Biochemist: Our target is a double-stranded beta-helix domain from Corynebacterium, possibly one piece of a longer protein.
Target sequence: MTERSTAQHTFIPDLTSPKDVEGGRAVPQVKVEANVDGARVVRIAFQPGDVFADHKAPKPILVMGQLGRIEFTVWPGSEAEGTPEIVELTPGTAIHVPAHQLHALRSLGDAPAAATLILLTGE
The binder is a nanobody, a single antibody domain.
Starting binder sequence: QVQLAETGGGLVQPGGARTLSCAASESISSSYKIGWYRQAPGKPRELVAEIKKDGSLKYGDSLKGRFTISRDNAANTVNLQMNNLAPEDTALYYCNAMLPLHGLYVNYWGQGTQVTVSS

Computed backbone of the complex, before any changes:
Amino acid sequence: MTERSTAQHTFIPDLTSPKDVEGGRAVPQVKVEANVDGARVVRIAFQPGDVFADHKAPKPILVMGQLGRIEFTVWPGSEAEGTPEIVELTPGTAIHVPAHQLHALRSLGDAPAAATLILLTGE
Amino acid sequence: QVQLAETGGGLVQPGGARTLSCAASESISSSYKIGWYRQAPGKPRELVAEIKKDGSLKYGDSLKGRFTISRDNAANTVNLQMNNLAPEDTALYYCNAMLPLHGLYVNYWGQGTQVTVSS
């Protein structure tokens, strides 16, 4: 019996480290921290003023605040049209975004910020 | 990080033509969409032309027939041929691409290239 009942766990040691202050453009660091069953775990790390430009995914996502304050903007459809909804992500908050729905993130305040994006790939 | 660099702007006479080119620092062959926008002073940014993932083309409402967008995957560029230019085409023209990043499609913008139509 070679089913996945004996699958090894995956430890993800760092979801909160800030972006290297020596980084280039005013964009966050976006790094894949793990590919696991049905999920891709992505760390998004900001210095003050960094913007993760509007984007969308072919699969649903779950975005969790990890450090600091992040403005999360979500449009009603797949384009930057219509009135967006804006929420603030902080540690202990999350937002689910359906596939193809356009969204963006930007750091707020004068401190570093971080979010975890889980892309629900469905293996 | 993806960089988009526009070239081909400048001063042109009314009725003239100009080709804008946008070079990307990463492959554009997997783009969700790629194209051109423009913004005249005091006006909102507007779509000029785009190539969607399925290869279909979209043009701004008043621009069809005068402007032609094309993609050169070997040169990794997207080009905008503009014909019969008029003063109302004066604007800052931006390259835009929605490209993959770790399973996301992210919008990238160039710094823009100025096209000025004057006699």
Which part of the target does it cover?

Structural biologist: This fold is a barrel of β-strands, and the nanobody sits on strands and loops at one side of it. The strands offer Val30, Val32, Arg40, Val42 and Leu119, a mostly greasy patch with one positive charge. The loops bring Phe52 through Pro58, which includes Asp54, His55 and Lys56, and a stretch around Glu79 to Gly82. Binder residues are numbered straight along the chain, not by an antibody scheme.

Biochemist: And how does the starting nanobody hold on?

Structural biologist: Mostly through its third loop, CDR3. Binder Leu101 and Leu104 cover target Phe52, Tyr105 and Asn107 pair backbone to backbone with target Lys56 and Asp54, and Lys33 in CDR1 forms a salt bridge with target Glu79. Everything we discuss, structures and outcomes alike, is a structural model's likely but unverified prediction; nothing here has been measured.

Biochemist: Start in CDR3 with His102→Gly/Leu104→Lys. Does the variant gain or lose affinity for the target?

Structural biologist: It loses affinity, by a large predicted margin, so the incumbent stays as it was. His102 reaches the backbone of target Val30 with its side chain and pairs with Arg40 through its own backbone. Leu104 nestles against Phe52, His55, Ala57 and Leu117. The model finds no placement for the variant that it trusts, so there are no new contacts to read. A charged Lys probably suits that greasy setting poorly, but the Gly change shares the blame.

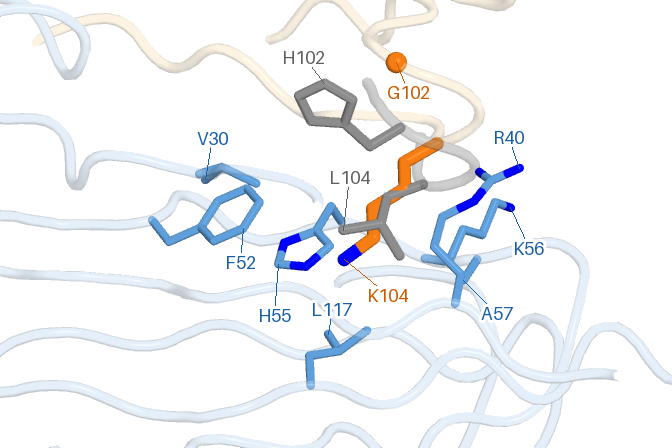
Close-up of His102→Gly/Leu104→Lys, old side chains gray, new ones orange, with target Val30, Arg40, Phe52, His55, Lys56, Ala57 and Leu117 in blue. In every panel, a dashed line is a polar contact in that particular model; the discussion ignores those that don't recur across predictions.

Biochemist: Next, Tyr105→Val alone, further along CDR3. Describe the binding consequence.

Structural biologist: Decline, and a steep one as predicted; we keep the incumbent. Tyr105 pairs with target Lys56 through its backbone and rests its side chain on Pro58. With Val, the predicted arrangement is too uncertain to interpret. Val is smaller and wholly nonpolar, which may be a poor match beside a charged Lys.

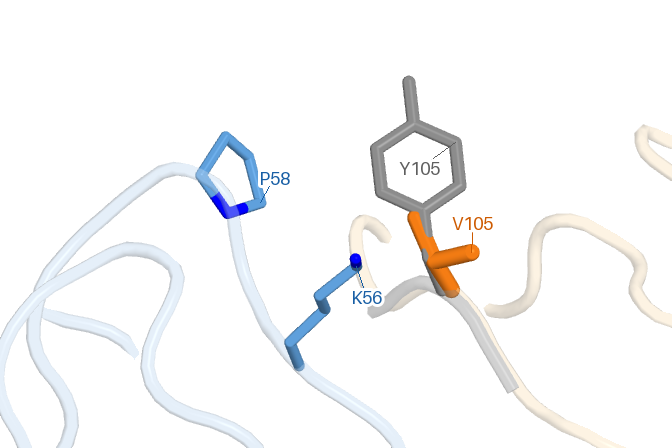
Close-up of Tyr105→Val, with target Lys56 and Pro58.

Biochemist: Take His102→Lys/Tyr105→Leu. Is binding to the target tightened or loosened?

Structural biologist: Loosened, by the look of the prediction, though less drastically than in the earlier variants. The incumbent is retained. His102 touches target Val30 and Val32 and pairs with Arg40, while Tyr105 lies by Lys56 and Pro58. The variant's own contacts can't be read with confidence. Lys102 would put a positive charge near Arg40, a plausible source of repulsion, but the two changes can't be told apart.

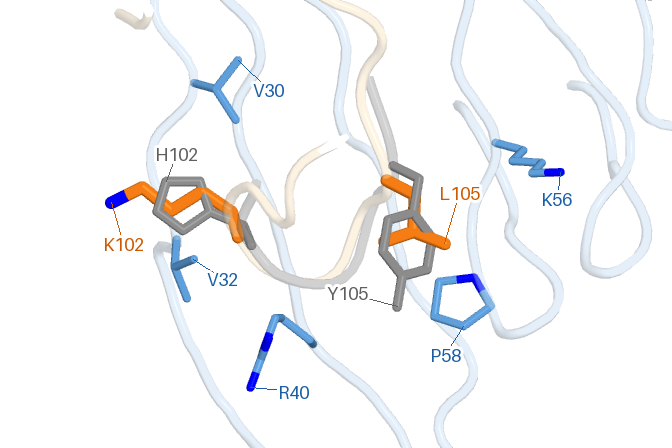
Close-up of His102→Lys/Tyr105→Leu, with target Val30, Val32, Arg40, Lys56 and Pro58.

Biochemist: Now Lys33→Arg/Asn107→Arg, one change in CDR1 and one in CDR3. Is this variant expected to improve, impair or maintain binding?

Structural biologist: It is predicted to impair binding, and severely, so neither change is carried forward. Lys33 has its salt bridge with target Glu79; Asn107 bonds to Asp54 through both backbone and side chain. Arg keeps the positive charge at 33, and Arg107 would even face an acidic partner, so charge alone doesn't account for the loss. With no dependable pose for the variant, the contacts leave it unexplained.

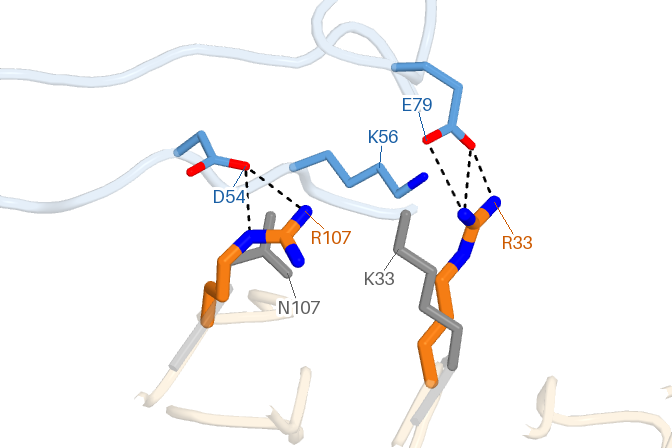
Close-up of Lys33→Arg/Asn107→Arg, with target Asp54, Lys56 and Glu79.

Biochemist: What about Lys33→Glu/Met98→Trp? How does that change affinity for the target?

Structural biologist: The prediction is that it probably lowers it, again by a lot, and the incumbent holds. Lys33 is the salt-bridge partner of target Glu79, and Met98, at the start of CDR3, lies against Lys56. Glu33 would set one negative charge facing another, which likely hurts. What Trp98 contributes can't be separated, since the model doesn't commit to a binding mode.

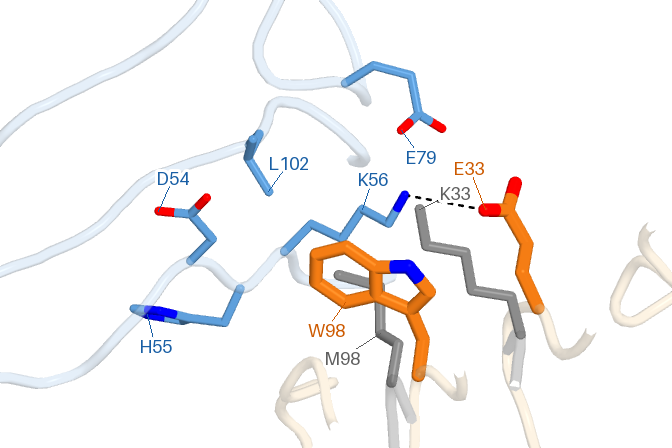
Close-up of Lys33→Glu/Met98→Trp, with target Asp54, His55, Lys56, Glu79 and Leu102.

Biochemist: Consider Leu101→Arg/Leu104→Ile. Does this variant gain or lose affinity?

Structural biologist: It loses affinity, heavily, according to the prediction, and the incumbent is unchanged. Leu101 sits on target Val30 and Phe52, and Leu104 on Phe52, His55, Ala57 and Leu117. Arg101 would bring charge to a largely nonpolar spot, a reasonable suspect. Still, Ile104 came along with it, and no trustworthy pose shows what either one does.

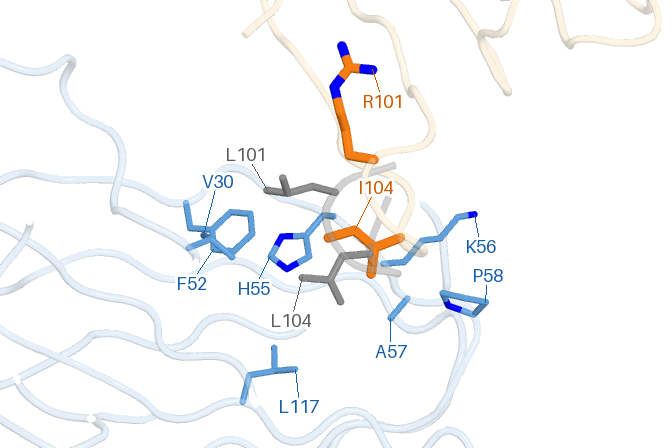
Close-up of Leu101→Arg/Leu104→Ile, with target Val30, Phe52, His55, Lys56, Ala57, Pro58 and Leu117.

Biochemist: Try Met98→Leu/Gly103→Tyr, which puts a ring where CDR3 has no side chain. The binding consequence?

Structural biologist: Decline, predicted to be large. We go on with the incumbent. Met98 leans on target Lys56, while Gly103 has only slight contact with Arg40, Ala57, Pro58 and Leu119. Where Tyr103 would go is unclear, as the model is unsure of the whole arrangement. The contacts don't say why this pair fails, or which half is responsible.

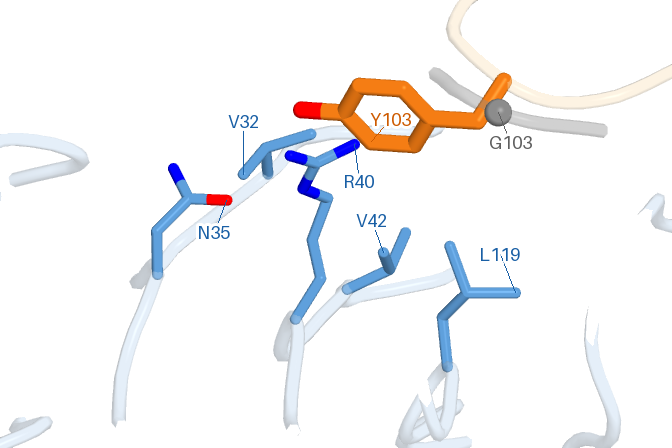
Close-up of Gly103→Tyr, from the Met98→Leu/Gly103→Tyr variant, with target Val32, Asn35, Arg40, Val42 and Leu119.

Biochemist: Then Leu101→Tyr/Gly103→Trp, two aromatic residues in the same loop. Is binding tightened or loosened?

Structural biologist: Tightened, by the look of the prediction, and this variant becomes the incumbent. Trp103 now covers target Val32, Arg40, Val42 and Leu119, where Gly had almost nothing to offer. Tyr101 keeps Phe52 but gives up Val30. The nanobody also shifts: its framework Tyr37 gains a hydrogen bond to Glu79 and contact with Ala80, while Tyr32 leaves Lys56 and His102 loses Val32 and Arg40. The large nonpolar surface of Trp probably helps, though the two changes arrive together.

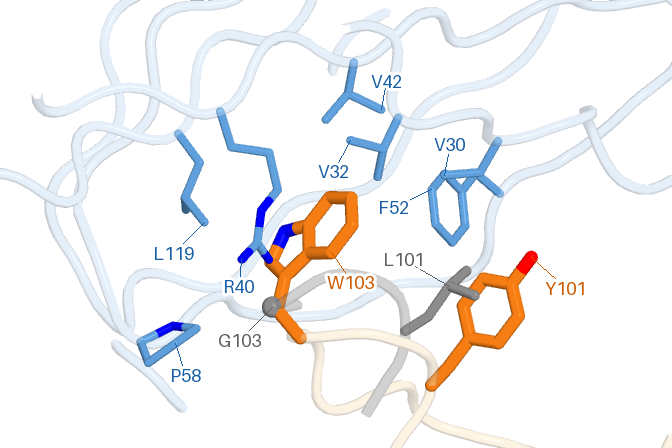
Close-up of Leu101→Tyr/Gly103→Trp, with target Val30, Val32, Arg40, Val42, Phe52, Pro58 and Leu119.

Biochemist: On that background, Ser30→Asn/Tyr105→Gln, the first in CDR1. Is this variant expected to improve, impair or maintain binding?

Structural biologist: It is predicted to improve binding, so both changes are kept in the new incumbent. Position 30 has no lasting contact with the target, before or after. Gln105 preserves the backbone pairing with target Lys56 and adds side-chain contact with the same residue. A polar, uncharged side chain plausibly sits well beside that Lys, but Asn30 can't be ruled out as a contributor.

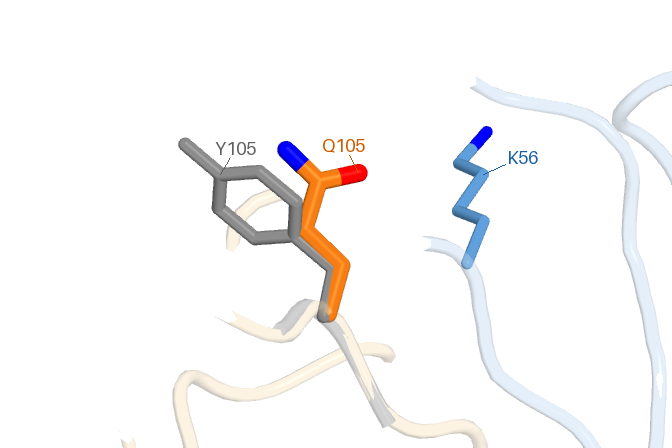
Close-up of Tyr105→Gln, from the Ser30→Asn/Tyr105→Gln variant, with target Lys56.

Biochemist: Back to CDR1 and CDR3 with Lys33→Asp/Leu104→Phe. How does affinity change?

Structural biologist: The model says it probably drops, and sharply. The incumbent remains. Lys33 still has its salt bridge to target Glu79, despite lying near the like-charged Lys56, and Leu104 still covers Phe52, His55 and Ala57. Asp33 would turn attraction to Glu79 into repulsion, the likeliest reason I can offer. Phe104 may matter too, and the variant's pose is too doubtful to settle it.

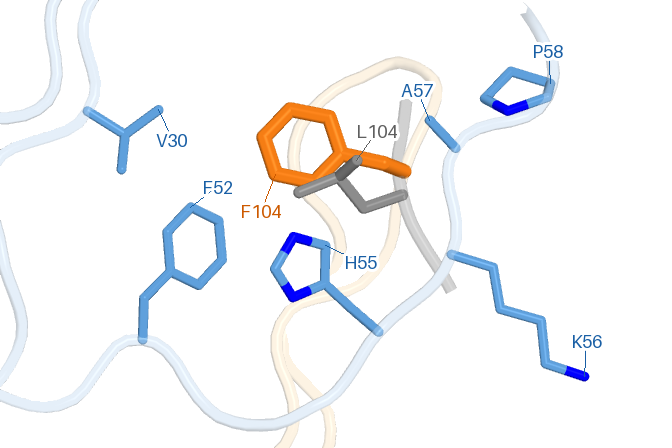
Close-up of Leu104→Phe, from the Lys33→Asp/Leu104→Phe variant, with target Val30, Phe52, His55, Lys56, Ala57 and Pro58.

Biochemist: Lys33→Tyr by itself, then. Does this variant gain or lose affinity?

Structural biologist: It loses affinity, with a large predicted drop, and Lys33 stays in the incumbent. Nothing else changes here, so the effect belongs to this position. Lys33 pairs with target Glu79; Tyr carries no charge and can't form that salt bridge, which probably explains much of the loss. The model offers no firm view of Tyr33's contacts.

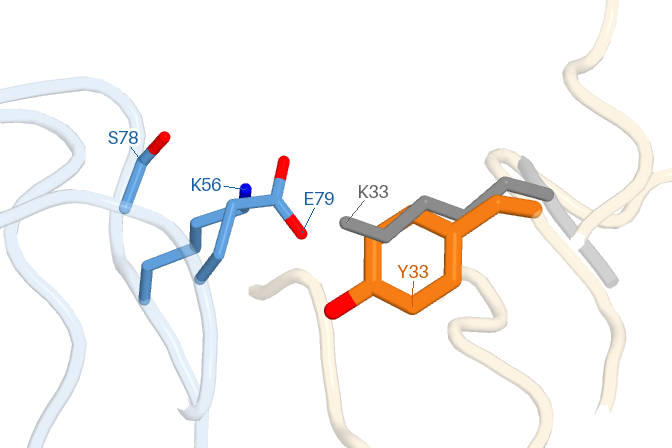
Close-up of Lys33→Tyr, with target Lys56, Ser78 and Glu79.

Biochemist: And Glu50→Tyr/Asn107→Ile, one in CDR2 and one in CDR3? A verdict on the binding consequence.

Structural biologist: Decline, and a large one in the prediction, so the incumbent is untouched. Glu50 lies near target Glu79, like charge by like charge, so removing it might have seemed helpful. Asn107, though, bonds to Asp54 through side chain as well as backbone, and nonpolar Ile can't replace the side-chain part. That may be the cost, but the pair was only tried together and its pose is unresolved.

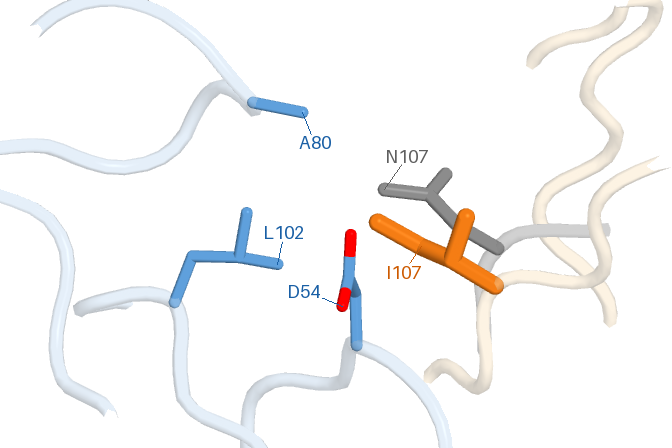
Close-up of Asn107→Ile, from the Glu50→Tyr/Asn107→Ile variant, with target Asp54, Ala80 and Leu102.

Biochemist: Now a single change in CDR3, Val106→His. Is binding tightened or loosened?

Structural biologist: Tightened, as far as the model can tell, and His106 joins the incumbent. Val106 touches only target His55; His106 spreads over Phe52, Ala53 and His55. A larger, aromatic side chain next to Phe52 and His55 is a plausible gain. There is a price, as the backbone of framework Leu47 lets go of Glu81, but the predicted balance is favorable.

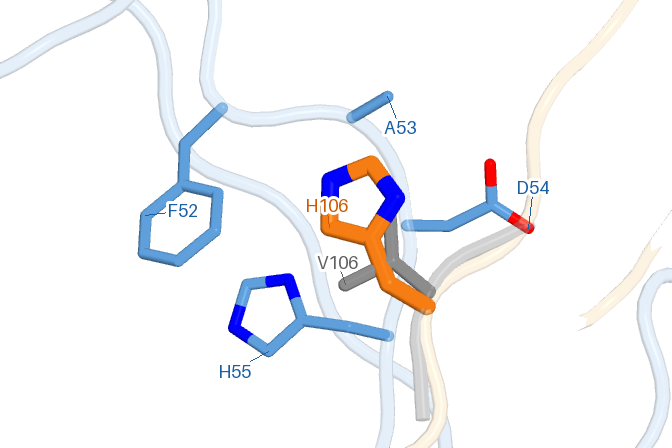
Close-up of Val106→His, with target Phe52, Ala53, Asp54 and His55.

Biochemist: Consider His102→Asn/Leu104→Pro on this incumbent. Is it expected to improve, impair or maintain binding?

Structural biologist: It is predicted to impair binding, by a wide margin, and the incumbent stands. His102 now rests on target Val30, and Leu104 on Phe52, His55 and Ala57. Asn is smaller than His, and Pro smaller than Leu, so lost coverage is a fair guess. The model can't place the variant reliably, and the two changes can't be weighed separately.

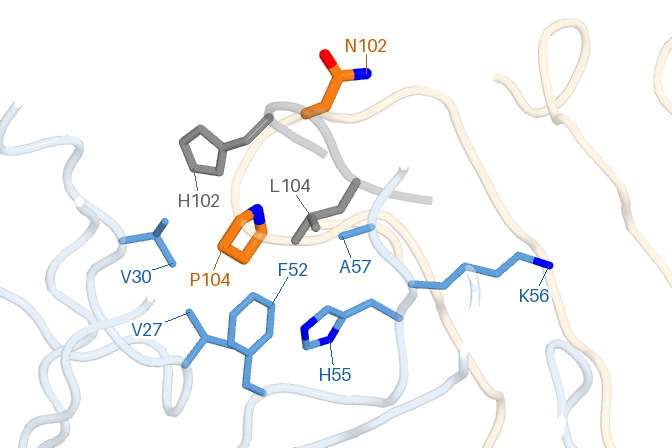
His102→Asn/Leu104→Pro laid onto the earlier design's pose, with target Val27, Val30, Phe52, His55, Lys56 and Ala57.

Biochemist: Take Trp103→Gly/His106→Val, which restores the starting residues at both positions. How does affinity change?

Structural biologist: The prediction is that it probably falls a long way, so Trp103 and His106 both remain. This time the contacts can be read. Gly103 only grazes target Arg40, Pro58 and Leu119, losing Val32 and Val42, while Val106 keeps Phe52 and His55 but not Ala53. Lost side-chain surface likely explains the drop, though the shares of the two changes aren't resolved.

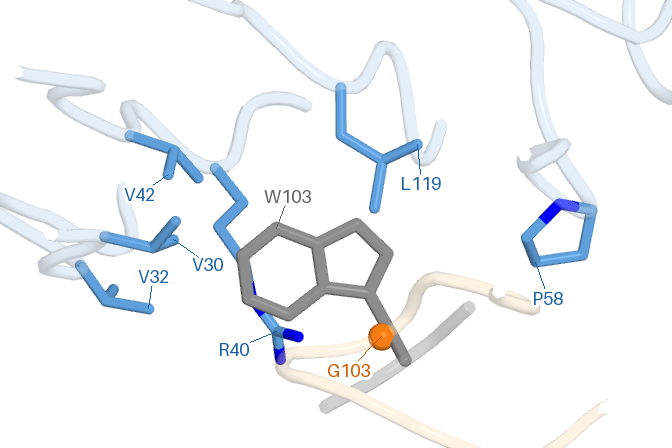
Close-up of Trp103→Gly, from the Trp103→Gly/His106→Val variant, with target Val30, Val32, Arg40, Val42, Pro58 and Leu119.

Biochemist: Leu104→Arg, with nothing else altered. Does it gain or lose affinity?

Structural biologist: It loses affinity, and the predicted loss is large; Leu104 stays. Here the position is tested alone. Leu104 lies against target Phe52, His55 and Ala57, and a long, charged Arg is probably a bad fit for such a nonpolar side chain's place. The model gives no clear picture of where Arg would go instead.

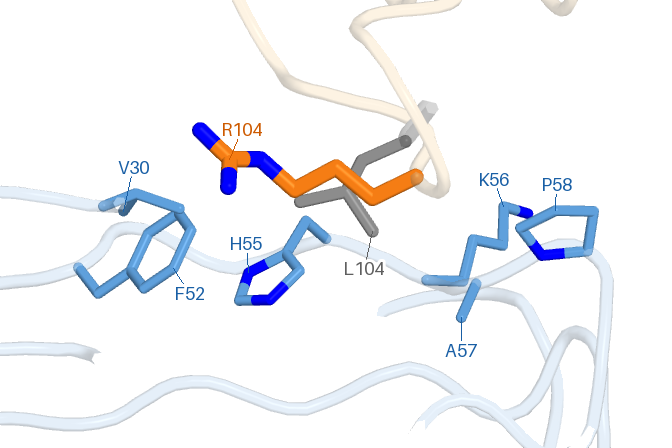
Close-up of Leu104→Arg, with target Val30, Phe52, His55, Lys56, Ala57 and Pro58.

Biochemist: And Leu99→Phe/His106→Val, both in CDR3? One word again for the consequence.

Structural biologist: Decline, a plain one rather than a collapse in the prediction, and the incumbent keeps Leu99 and His106. Position 99 has no steady contact with the target as either Leu or Phe. Val106 holds only His55, giving up Phe52 and Ala53. That lost contact probably matters, though Phe99 could have an indirect effect.

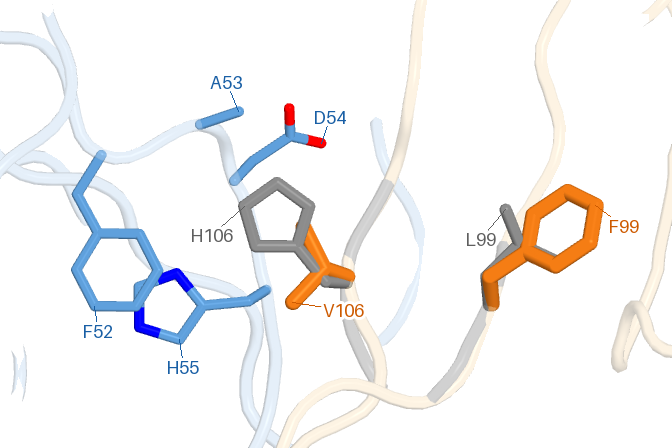
Close-up of Leu99→Phe/His106→Val, with target Phe52, Ala53, Asp54 and His55.

Biochemist: So which design comes out on top, and how does it differ from the start?

Structural biologist: The incumbent that gained His106. It carries Ser30→Asn, Leu101→Tyr, Gly103→Trp, Tyr105→Gln and Val106→His, and it is predicted to bind far better than the starting nanobody, with moderate confidence in the modelled interface.
Final binder sequence: QVQLAETGGGLVQPGGARTLSCAASESISNSYKIGWYRQAPGKPRELVAEIKKDGSLKYGDSLKGRFTISRDNAANTVNLQMNNLAPEDTALYYCNAMLPYHWLQHNYWGQGTQVTVSS

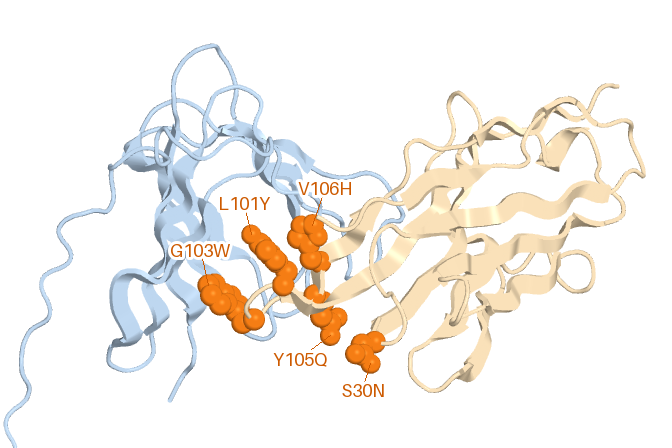
The whole final complex, target pale blue and binder pale orange, with the side chains that differ from the start as orange spheres.

Biochemist: What, then, does this target want from a binder?

Structural biologist: The predictions favor a CDR3 that is greasy and aromatic in its middle and polar toward its end. At 104 they favor Leu against target Phe52, His55 and Ala57: Arg alone is costly, and Lys, Ile, Phe and Pro all fail, though each alongside another change. At 103, Trp suits the strand patch of Val32, Arg40, Val42 and Leu119, at least with Tyr101 beside it; Tyr103 failed in different company, so not just any aromatic will do. At 106, His is favored over Val, and that gain was seen in isolation.

Biochemist: And the charged and polar positions?

Structural biologist: At 33, the predictions favor keeping Lys to face target Glu79. Losing the charge to Tyr is costly on its own, and the acidic swaps also fail, though in pairs. At 105, polar Gln looks good beside Lys56, with the caveat that Asn30 came with it, while nonpolar Val fails alone. Asn107 against Asp54, His102 by Val30 and Met98 by Lys56 are best left alone, on weaker evidence, because their replacements were only tested in pairs. Above all, the predictions advise against placing charge at 104, removing the positive charge at 33, or trimming the side chains at 103 and 106.